Modelled variants of a nanobody on a UPF0033 domain-containing protein

A glutamate beside a proline gives this site its most distinctive feature: a negative charge at the rim of a largely greasy surface. The target was a UPF0033 domain-containing protein from Rhodospirillales, and the binder was a nanobody, which reads its target mainly through three loops, CDR1, CDR2 and CDR3. Structures and outcomes alike were computed: each result is a predicted change in binding, and none was measured. Numbering is sequential along each chain shown.

Target sequence: MTRSAAYVPDFNVQEEPRIAVLDITTEKCPMTFVRTRLALDGLPPGGLLAVRLKGEEPLKNISRSARALGHTILSDVPQPDGSVVLTLRKKQETPAS

Starting nanobody: EVQLVESGGGLVQPGGSLRLSCAASGSTGVPFYMAWYRQAPGKGRELVAGIYIGIGPRYADSVKGRFTISRDNAKNTLYLQMNSLRPEDTAVYYCAFSYIDFSGGRVTRYWGQGTLVTVSS

A model of the two together, with the target as the first chain:
Amino acid sequence: MTRSAAYVPDFNVQEEPRIAVLDITTEKCPMTFVRTRLALDGLPPGGLLAVRLKGEEPLKNISRSARALGHTILSDVPQPDGSVVLTLRKKQETPAS
Amino acid sequence: EVQLVESGGGLVQPGGSLRLSCAASGSTGVPFYMAWYRQAPGKGRELVAGIYIGIGPRYADSVKGRFTISRDNAKNTLYLQMNSLRPEDTAVYYCAFSYIDFSGGRVTRYWGQGTLVTVSS
């Protein structure tokens, strides 16, 4: 059983930090895309996901797709090995209006 | 292995100020969460302030408006500026940095050994 690292939207100050983790450095498009989307879909609103990825194309495509779905890019941090860690926050639920 | 060293604690009168520092060494990455905790005698450890990467700082209600958490982007150092100190702020203050462990699919958190702050006449 994988406990979701999903995060309560208003960040309870007393809780330990939680973040879901995905490494797709060995994947190629479209699987980079599919796996990232699946991970985000499994999060509650406001949940956090860290994705380790490699390559300019996955970075661009995943960033664009996440924004198009209403998610937030919190950071993208280059790593010494040429990978990037992309940190995402799943969109909060929005009222129908 | 990451090591955290706090400094800046001491004895100060009510209404005074202190600035705590937490220097990290041994890190090969950027923490996604950095925070200050405190533990008063006979009490549990409580979060004082924290910063998530890409998200602004969060504060415990008891310190809002008096304490400011910040980091030095060029150095791997976390700060806590404590103003208008009160006797109830007396505690050992600990810093904590949380890193993502992609191989284990989880978060690894490192703690400093603490620095004592005493607020007394």

The glutamate is Glu16 of the target, and the proline is Pro17. In the starting model, Arg109 of the binder's CDR3 formed a salt bridge with Glu16, while Phe32 and Tyr33 of CDR1 lay against Pro17. Deeper in the site, the target's strands presented Val21, Leu22, Ala50, Val51 and Val85, and the ring of Phe102 in CDR3 was buried among them. CDR2 covered the other side, with Tyr52 on Phe11, Pro17 and Leu48, Ile53 on Ser75, and Ile55 on Phe11 and Leu74. Each variant below was built on the template, meaning the best design so far, and compared with it.

1. The first variant combined leucine in place of Gly54 in CDR2 with threonine in place of Gly105 in CDR3. Predicted binding was unchanged, and the template was kept. Gly54 had only grazed the target's Leu74, and Gly105 its Val21. Leu54 settled against Leu74 and Ser75, and Thr105 against Val21, but the pose shifted and Phe32 came away from Pro17. The new contacts may simply have been offset by that loss.

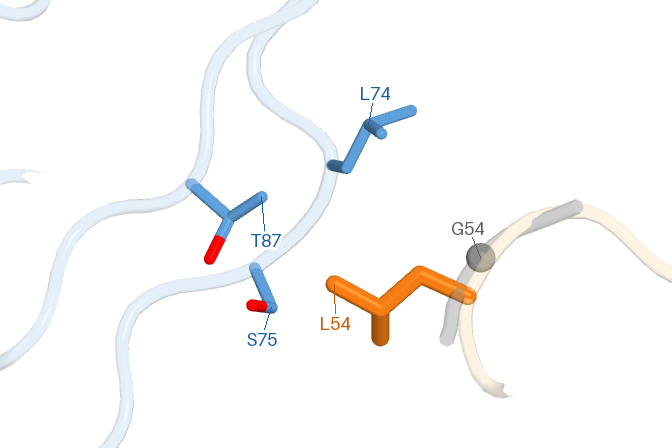
Leucine (orange) in place of Gly54 (gray), with the target's Leu74, Ser75 and Thr87 in blue. Dashes in these pictures mark polar contacts in a single prediction; only those that persist from model to model count as bonds in the text.

2. The next variant paired threonine in place of Gly54 with tyrosine in place of Phe102. Predicted binding was reduced, so neither swap was carried forward. Phe102 had filled the greasy patch formed by the target's Val21, Leu22, Ala50, Val51 and Val85, and had also touched Arg52. The model gave no reliable placement for the altered binder, so its new contacts cannot be described. Tyrosine's added hydroxyl may have been unwelcome in such a greasy setting, though the swaps were not separated.

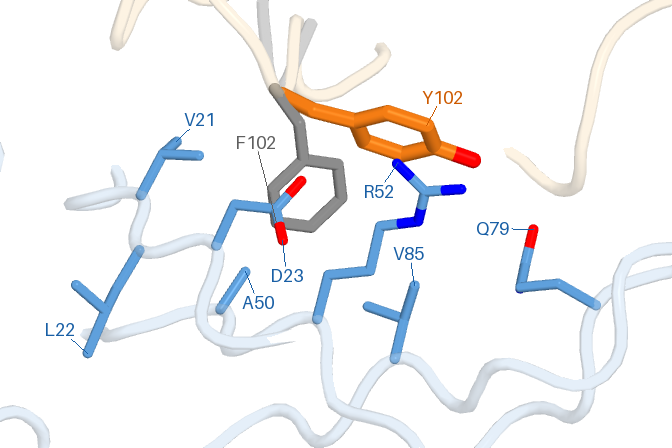
Tyrosine in place of Phe102, laid onto the earlier design's pose, with target residues including Val21, Leu22, Ala50 and Val85.

3. Arginine in place of Gly105 was then joined with tyrosine in place of Arg109, both in CDR3. Predicted binding was reduced, and the template stood. Arg109 had held Glu16 through a salt bridge; Tyr109 kept a hydrogen bond to that glutamate and lay against it, but carried no charge to pair with it. Arg105 did no more than graze Val21, as the glycine had. The pose moved, and Ile100 lost Ala50. Loss of the charge pairing is a plausible contributor, but the swaps came together.

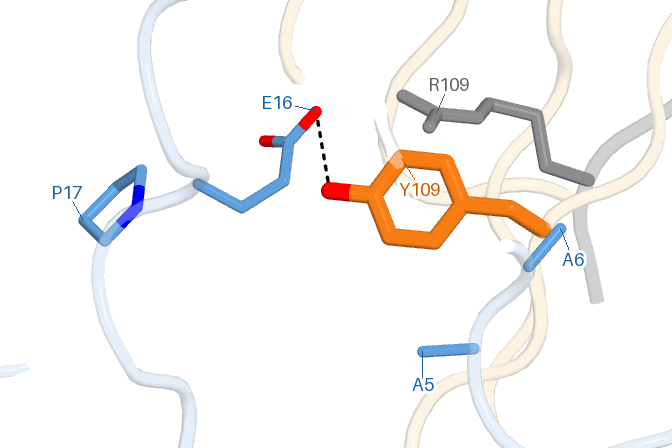
Tyrosine in place of Arg109, with the target's Ala5, Ala6, Glu16 and Pro17.

4. Arginine in place of Phe102 was tested alone. Predicted binding was reduced, and phenylalanine stayed in the template. The ring had rested among Val21, Leu22, Ala50, Val51, Arg52 and Val85 of the target. No dependable pose was obtained for Arg102, so what replaced those contacts is unknown. A likely reason is that a positive charge is poorly suited to a mostly hydrophobic patch that also contains the target's own Arg52.

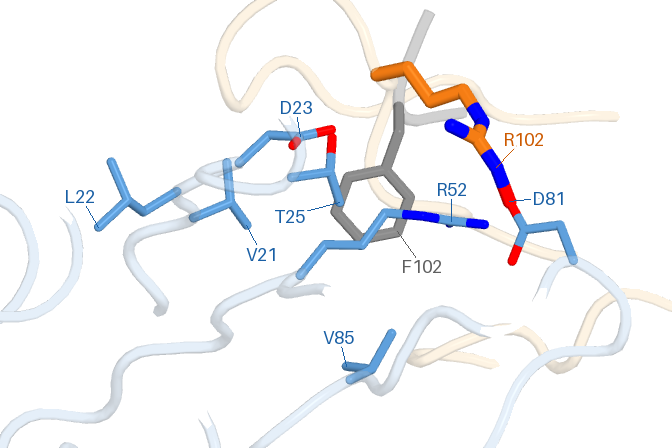
Arginine in place of Phe102, with target residues including Val21, Leu22, Arg52 and Val85.

5. Glutamine in place of Phe102 was another single swap. Predicted binding was sharply reduced, and the template did not change. The starting contacts were again those of the phenylalanine ring with the hydrophobic strands, and again the modelled position of the variant could not be trusted. Glutamine has no charge, but its amide is polar and it lacks an aromatic ring, so it probably could not replace the greasy surface that was removed.

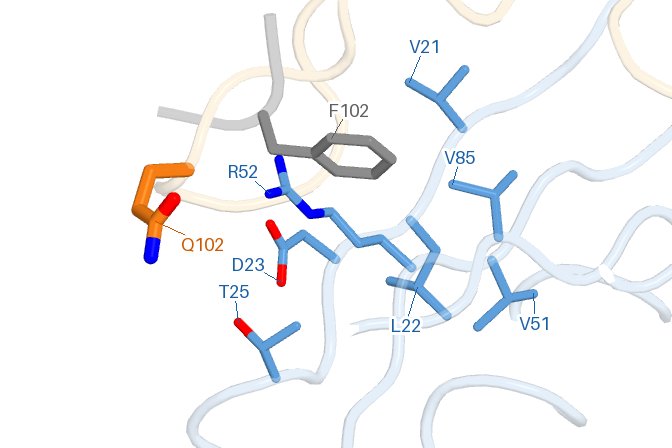
Glutamine in place of Phe102, with target residues including Val21, Leu22, Val51 and Val85.

6. This variant carried isoleucine in place of Pro31 in CDR1 and leucine in place of Gly105 in CDR3. Predicted binding was improved, and both swaps entered the template. Neither Pro31 nor Ile31 held a steady contact with the target. Leu105 grazed Val21 and Asp23, where the glycine had grazed Val21 alone. The pose shifted, and the neighbouring Val30 came to rest on the target's Val85. That added hydrophobic contact may have helped, but the gain cannot be assigned to either swap.

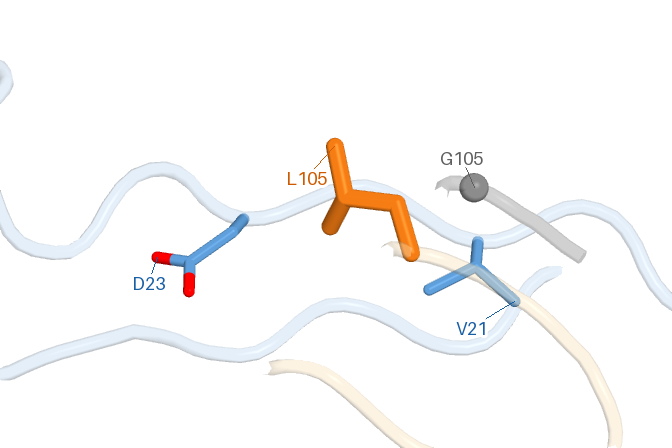
Leucine in place of Gly105, with the target's Val21 and Asp23.

7. Threonine in place of Tyr52 in CDR2 was combined with alanine in place of Gly104 in CDR3. Predicted binding was improved, and the template took up both swaps. Tyr52 had lain on Pro17 and Leu48; the smaller Thr52 kept only Pro17. Residue 104 had no steady contact before or after. As the pose shifted, Tyr33 reached Glu16, Arg45 reached Phe11 and Leu47 reached Glu15, while Ile55 left Arg89. A smaller side chain at position 52 may have allowed this closer fit, though the part played by Ala104 is unknown.

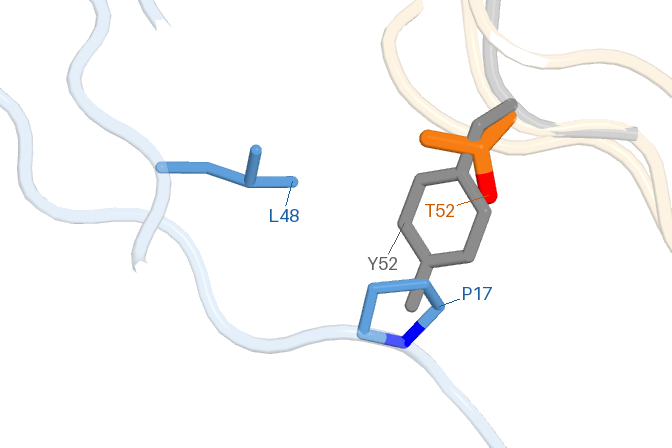
Threonine in place of Tyr52, the old binder laid onto the new pose, with the target's Pro17 and Leu48.

8. Valine in place of Asp101 was paired with tryptophan in place of Leu105, both in CDR3. Predicted binding was reduced, and the template was retained. Residue 101 made no steady contact in either form. Trp105 lay firmly on Val21, Leu22 and Asp23, which Leu105 had at most brushed, and Ile100 gained Ile19. Elsewhere, Arg45 lost Phe11, Leu47 lost Glu15 and Ile53 lost Ser75. The bulky indole may have gained its local contacts at the expense of the framework and CDR2.

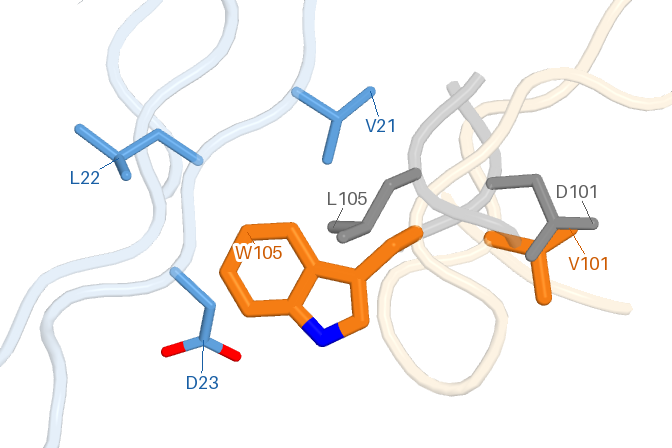
Tryptophan in place of Leu105 and valine in place of Asp101, with the target's Val21, Leu22 and Asp23.

9. Methionine in place of Ser98 and lysine in place of Arg106 came next, again in CDR3. Predicted binding was unchanged, and neither swap was adopted. Ser98 had made a hydrogen bond to Glu16; Met98 merely lay against that residue. Residue 106 grazed Val21 as either arginine or lysine. Phe32 gained Arg18, whereas Thr52 lost Pro17. These small exchanges may have cancelled out.

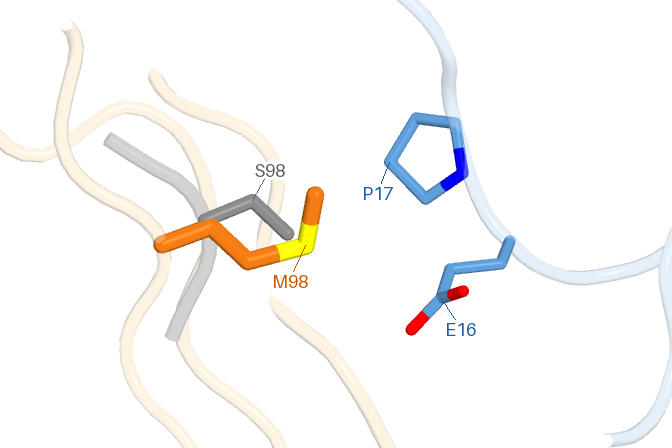
Methionine in place of Ser98, with the target's Glu16 and Pro17.

10. Histidine in place of Phe102 was made as a single swap. Predicted binding was reduced, and the template kept its phenylalanine. The ring's broad contact with the hydrophobic strands disappeared; what remained at this position was a hydrogen bond from the binder's backbone, not the histidine side chain, to Arg52. Leu105 moved onto Val21 and Leu22, and Ile55 onto Arg89, but Phe32 lost Pro17, Arg45 lost Phe11 and Ile100 lost Val21. Histidine is aromatic but more polar than phenylalanine, which probably made it a poor substitute here.

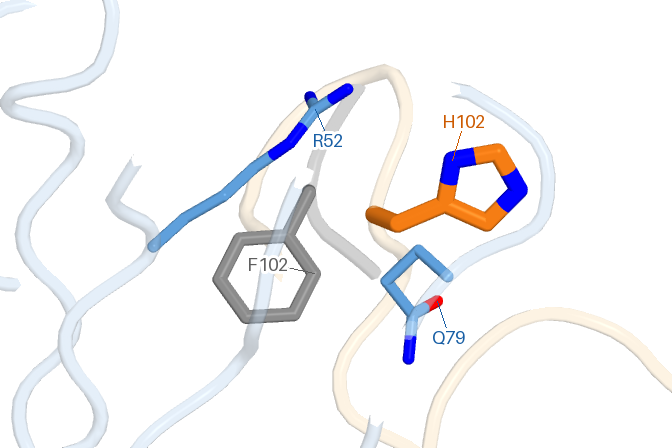
Histidine in place of Phe102, the old binder laid onto the new pose, with the target's Arg52 and Gln79.

11. Proline in place of Ile31 in CDR1, a return to the starting residue, was combined with glycine in place of Ile55 in CDR2. Predicted binding was sharply reduced, and both isoleucines stayed. Ile55 had rested on Leu74, and Gly55, having no side chain, held no steady contact. Residue 31 touched nothing consistently in either form, but Val30 beside it lost Val85 as the pose shifted. Loss of hydrophobic surface is a reasonable explanation, with the share of each swap unresolved.

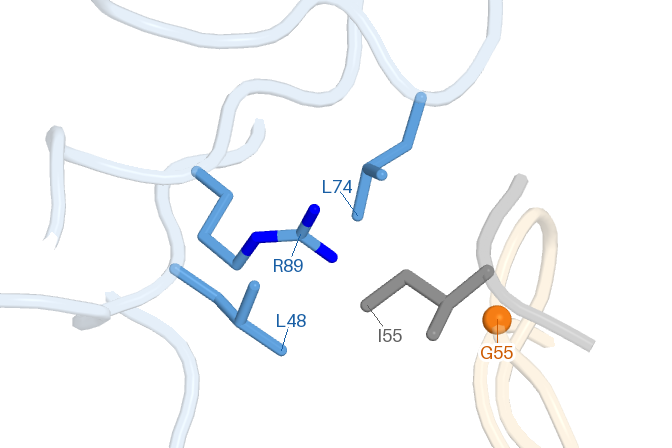
Glycine in place of Ile55, with the target's Leu48, Leu74 and Arg89.

12. Tyrosine in place of Phe32 was joined with methionine in place of Leu105. Predicted binding was unchanged, and the template remained as it was. Phe32 had lain on Pro17 and Ile19. Tyr32 stayed on Ile19, came against Glu16, and formed hydrogen bonds with Glu16 and with the backbone of Pro17. Met105 sat more fully on Val21, Leu22 and Asp23 than leucine had. Keeping an aromatic ring at position 32 may have preserved the fit, but the added contacts brought no predicted gain.

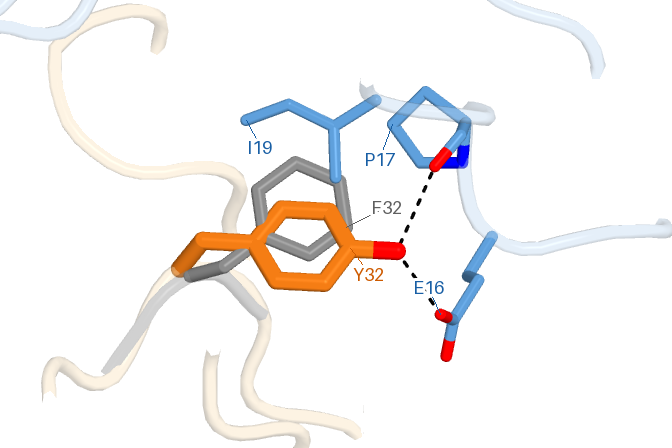
Tyrosine in place of Phe32, the old binder laid onto the new pose, with the target's Glu16, Pro17 and Ile19.

13. Isoleucine in place of Phe32 was combined with tyrosine in place of Arg58 in CDR2. Predicted binding was reduced, and the template was unaltered. Ile32 kept Ile19 and met Leu48, but gave up Pro17. Arg58 had formed a salt bridge with Glu15; Tyr58 lay on Val13 and Glu15 instead. The pose shifted, bringing Tyr33 to Glu15, Ile55 to Arg89 and Val107 to Ile19, while Arg45 left Phe11 and Ile53 left Ser75. The lost charge pairing may have contributed, but this variant could not separate it from the change at position 32.

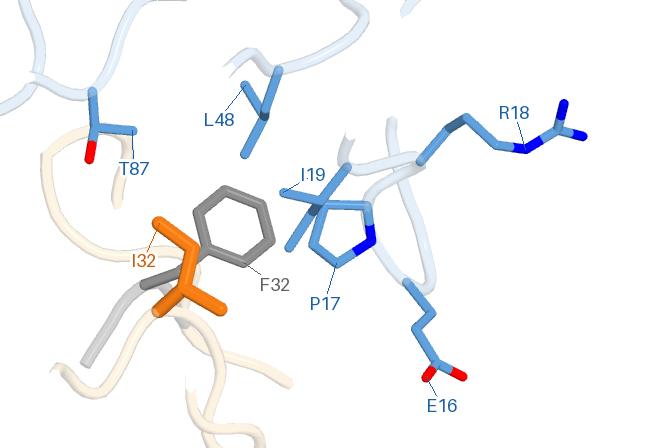
Isoleucine in place of Phe32, made alongside the swap at Arg58, with target residues including Pro17, Ile19 and Leu48.

14. Isoleucine in place of Phe32 was then tried alone. Predicted binding was reduced, and phenylalanine was retained. Ile32 lay on Ile19, Leu48 and Thr87 but no longer on Pro17. Ile55 gained Arg89 and Val107 gained Ile19; against this, Arg45 lost Phe11, Thr52 lost Pro17 and Phe102 lost Ala50. Isoleucine is hydrophobic but not aromatic, so the flat ring was probably the better partner for Pro17.

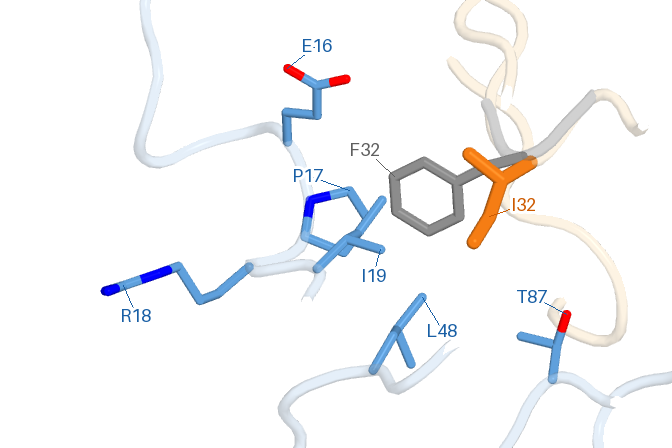
Isoleucine in place of Phe32 as a single swap, with target residues including Pro17, Ile19, Leu48 and Thr87.

15. Methionine in place of Phe32 was paired with tyrosine in place of Leu105. Predicted binding was reduced, and neither swap was kept. Met32 held Ile19 and reached Thr87 but lost Pro17. Tyr105 rested on Leu22, where leucine had brushed Val21 and Asp23. With the shift in pose, Arg45 parted from Phe11 and Leu47 from Glu15. The missing aromatic ring at position 32 may again have mattered, though the swap at 105 could also have contributed.

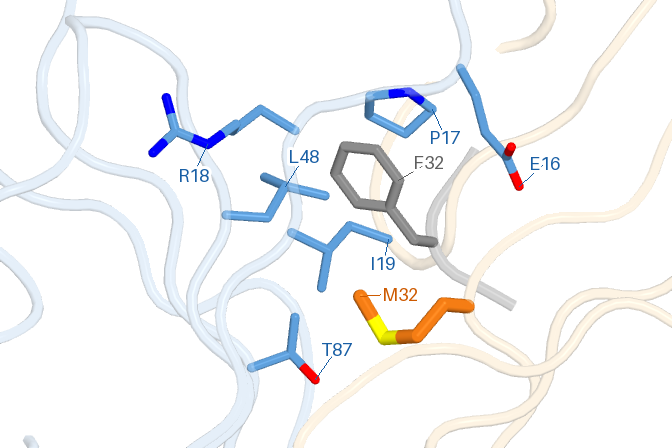
Methionine in place of Phe32, with target residues including Pro17, Ile19, Leu48 and Thr87.

16. Tryptophan in place of Ile55 was a single swap in CDR2. Predicted binding was reduced, and isoleucine stayed in the template. Ile55 had covered Leu74; Trp55 turned to Arg89 instead. Ile53 exchanged Ser75 for Leu74, the backbone of Gly54 made a hydrogen bond to Arg89, and Phe32 gained Arg18. The large indole was probably too big to take isoleucine's place on Leu74.

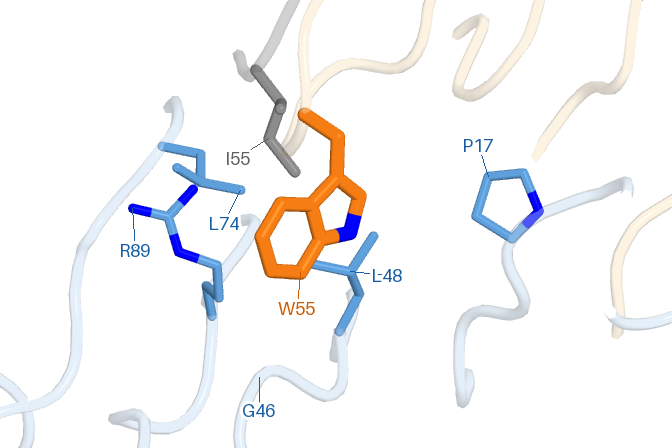
Tryptophan in place of Ile55, with target residues including Leu48, Leu74 and Arg89.

17. Aspartate in place of Gly29 in CDR1 was also tested alone. Predicted binding was improved, and Asp29 joined the template. Neither glycine nor aspartate made a steady contact with the target. Ile53 gained Thr87, while Arg45 lost Phe11. These modest changes do not clearly explain the gain.

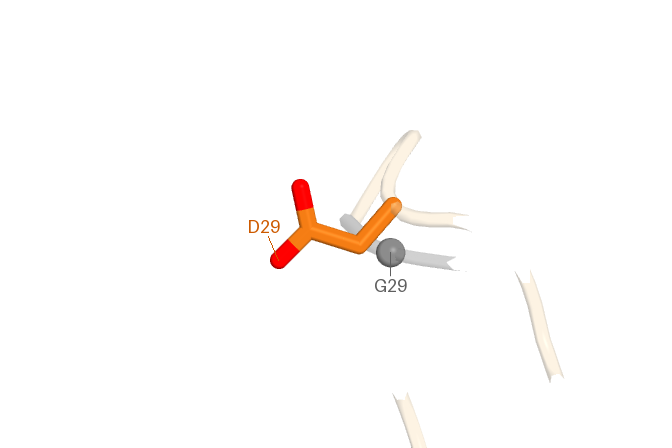
Aspartate in place of Gly29, with no target residue close enough to be drawn.

18. Tyrosine in place of Thr52, restoring the starting residue, was combined with isoleucine in place of Leu105. Predicted binding was sharply reduced, and the template was left alone. Tyr52 still lay on Pro17, as threonine had, and Ile105 rested on Val21 rather than grazing Val21 and Asp23. The pose shifted and Leu47 lost Glu15. The bulk of tyrosine may have disturbed the fit, but the swap at 105 prevents a firm assignment.

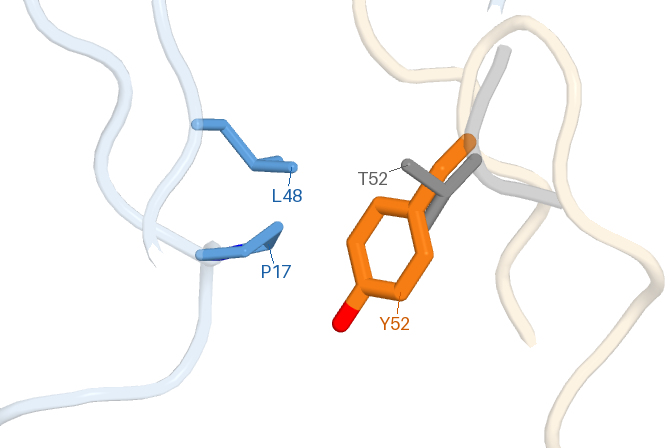
Tyrosine in place of Thr52, with the target's Pro17 and Leu48.

The best design overall was therefore the variant of paragraph 17, carrying Asp29, Ile31, Thr52, Ala104 and Leu105. Its predicted binding was greatly improved over the starting nanobody, and its modelled interface was confident.

Final nanobody: EVQLVESGGGLVQPGGSLRLSCAASGSTDVIFYMAWYRQAPGKGRELVAGITIGIGPRYADSVKGRFTISRDNAKNTLYLQMNSLRPEDTAVYYCAFSYIDFSALRVTRYWGQGTLVTVSS

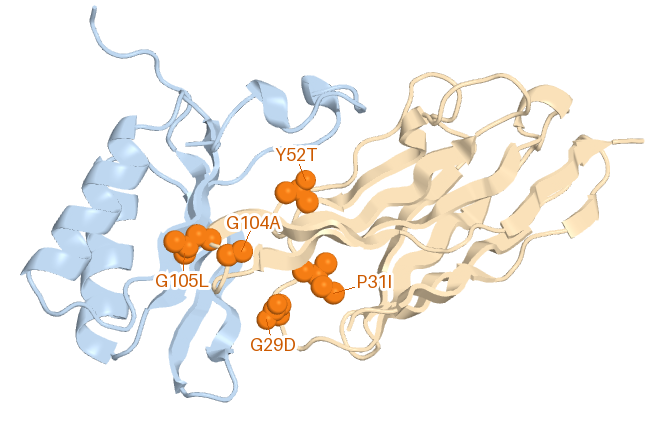
The whole final complex, with the target in pale blue, the binder in pale orange and the side chains that differ from the start as orange spheres.

Taken together, the predictions favored a binder that set a hydrophobic core into the target's strands and placed positive charge at the rim. Phe102 was the clearest anchor: among Val21, Leu22, Ala50, Val51 and Val85, the predictions favored phenylalanine over arginine, glutamine and histidine, each tested alone, and tyrosine also fared worse in a pair. At position 32, beside Pro17 and Ile19, they favored an aromatic side chain; isoleucine alone was worse, while tyrosine was tolerated alongside another swap. At position 55, a mid-sized hydrophobic side chain suited Leu74, with tryptophan too large and glycine, in a pair, apparently too small.

Arg109 opposite Glu16 was worth keeping, and so, more tentatively, was Arg58 opposite Glu15, since each was replaced only in combination. Threonine appeared preferable to tyrosine at position 52, and leucine was the favored residue at 105, where larger contacts did not bring better predictions; neither preference was isolated. Asp29 helped without touching the target, and Ile31 may have done so too. The main things to avoid were polar or charged replacements in the Phe102 pocket, loss of the ring at position 32, and bulk that gained a local contact while shifting the rest of the interface.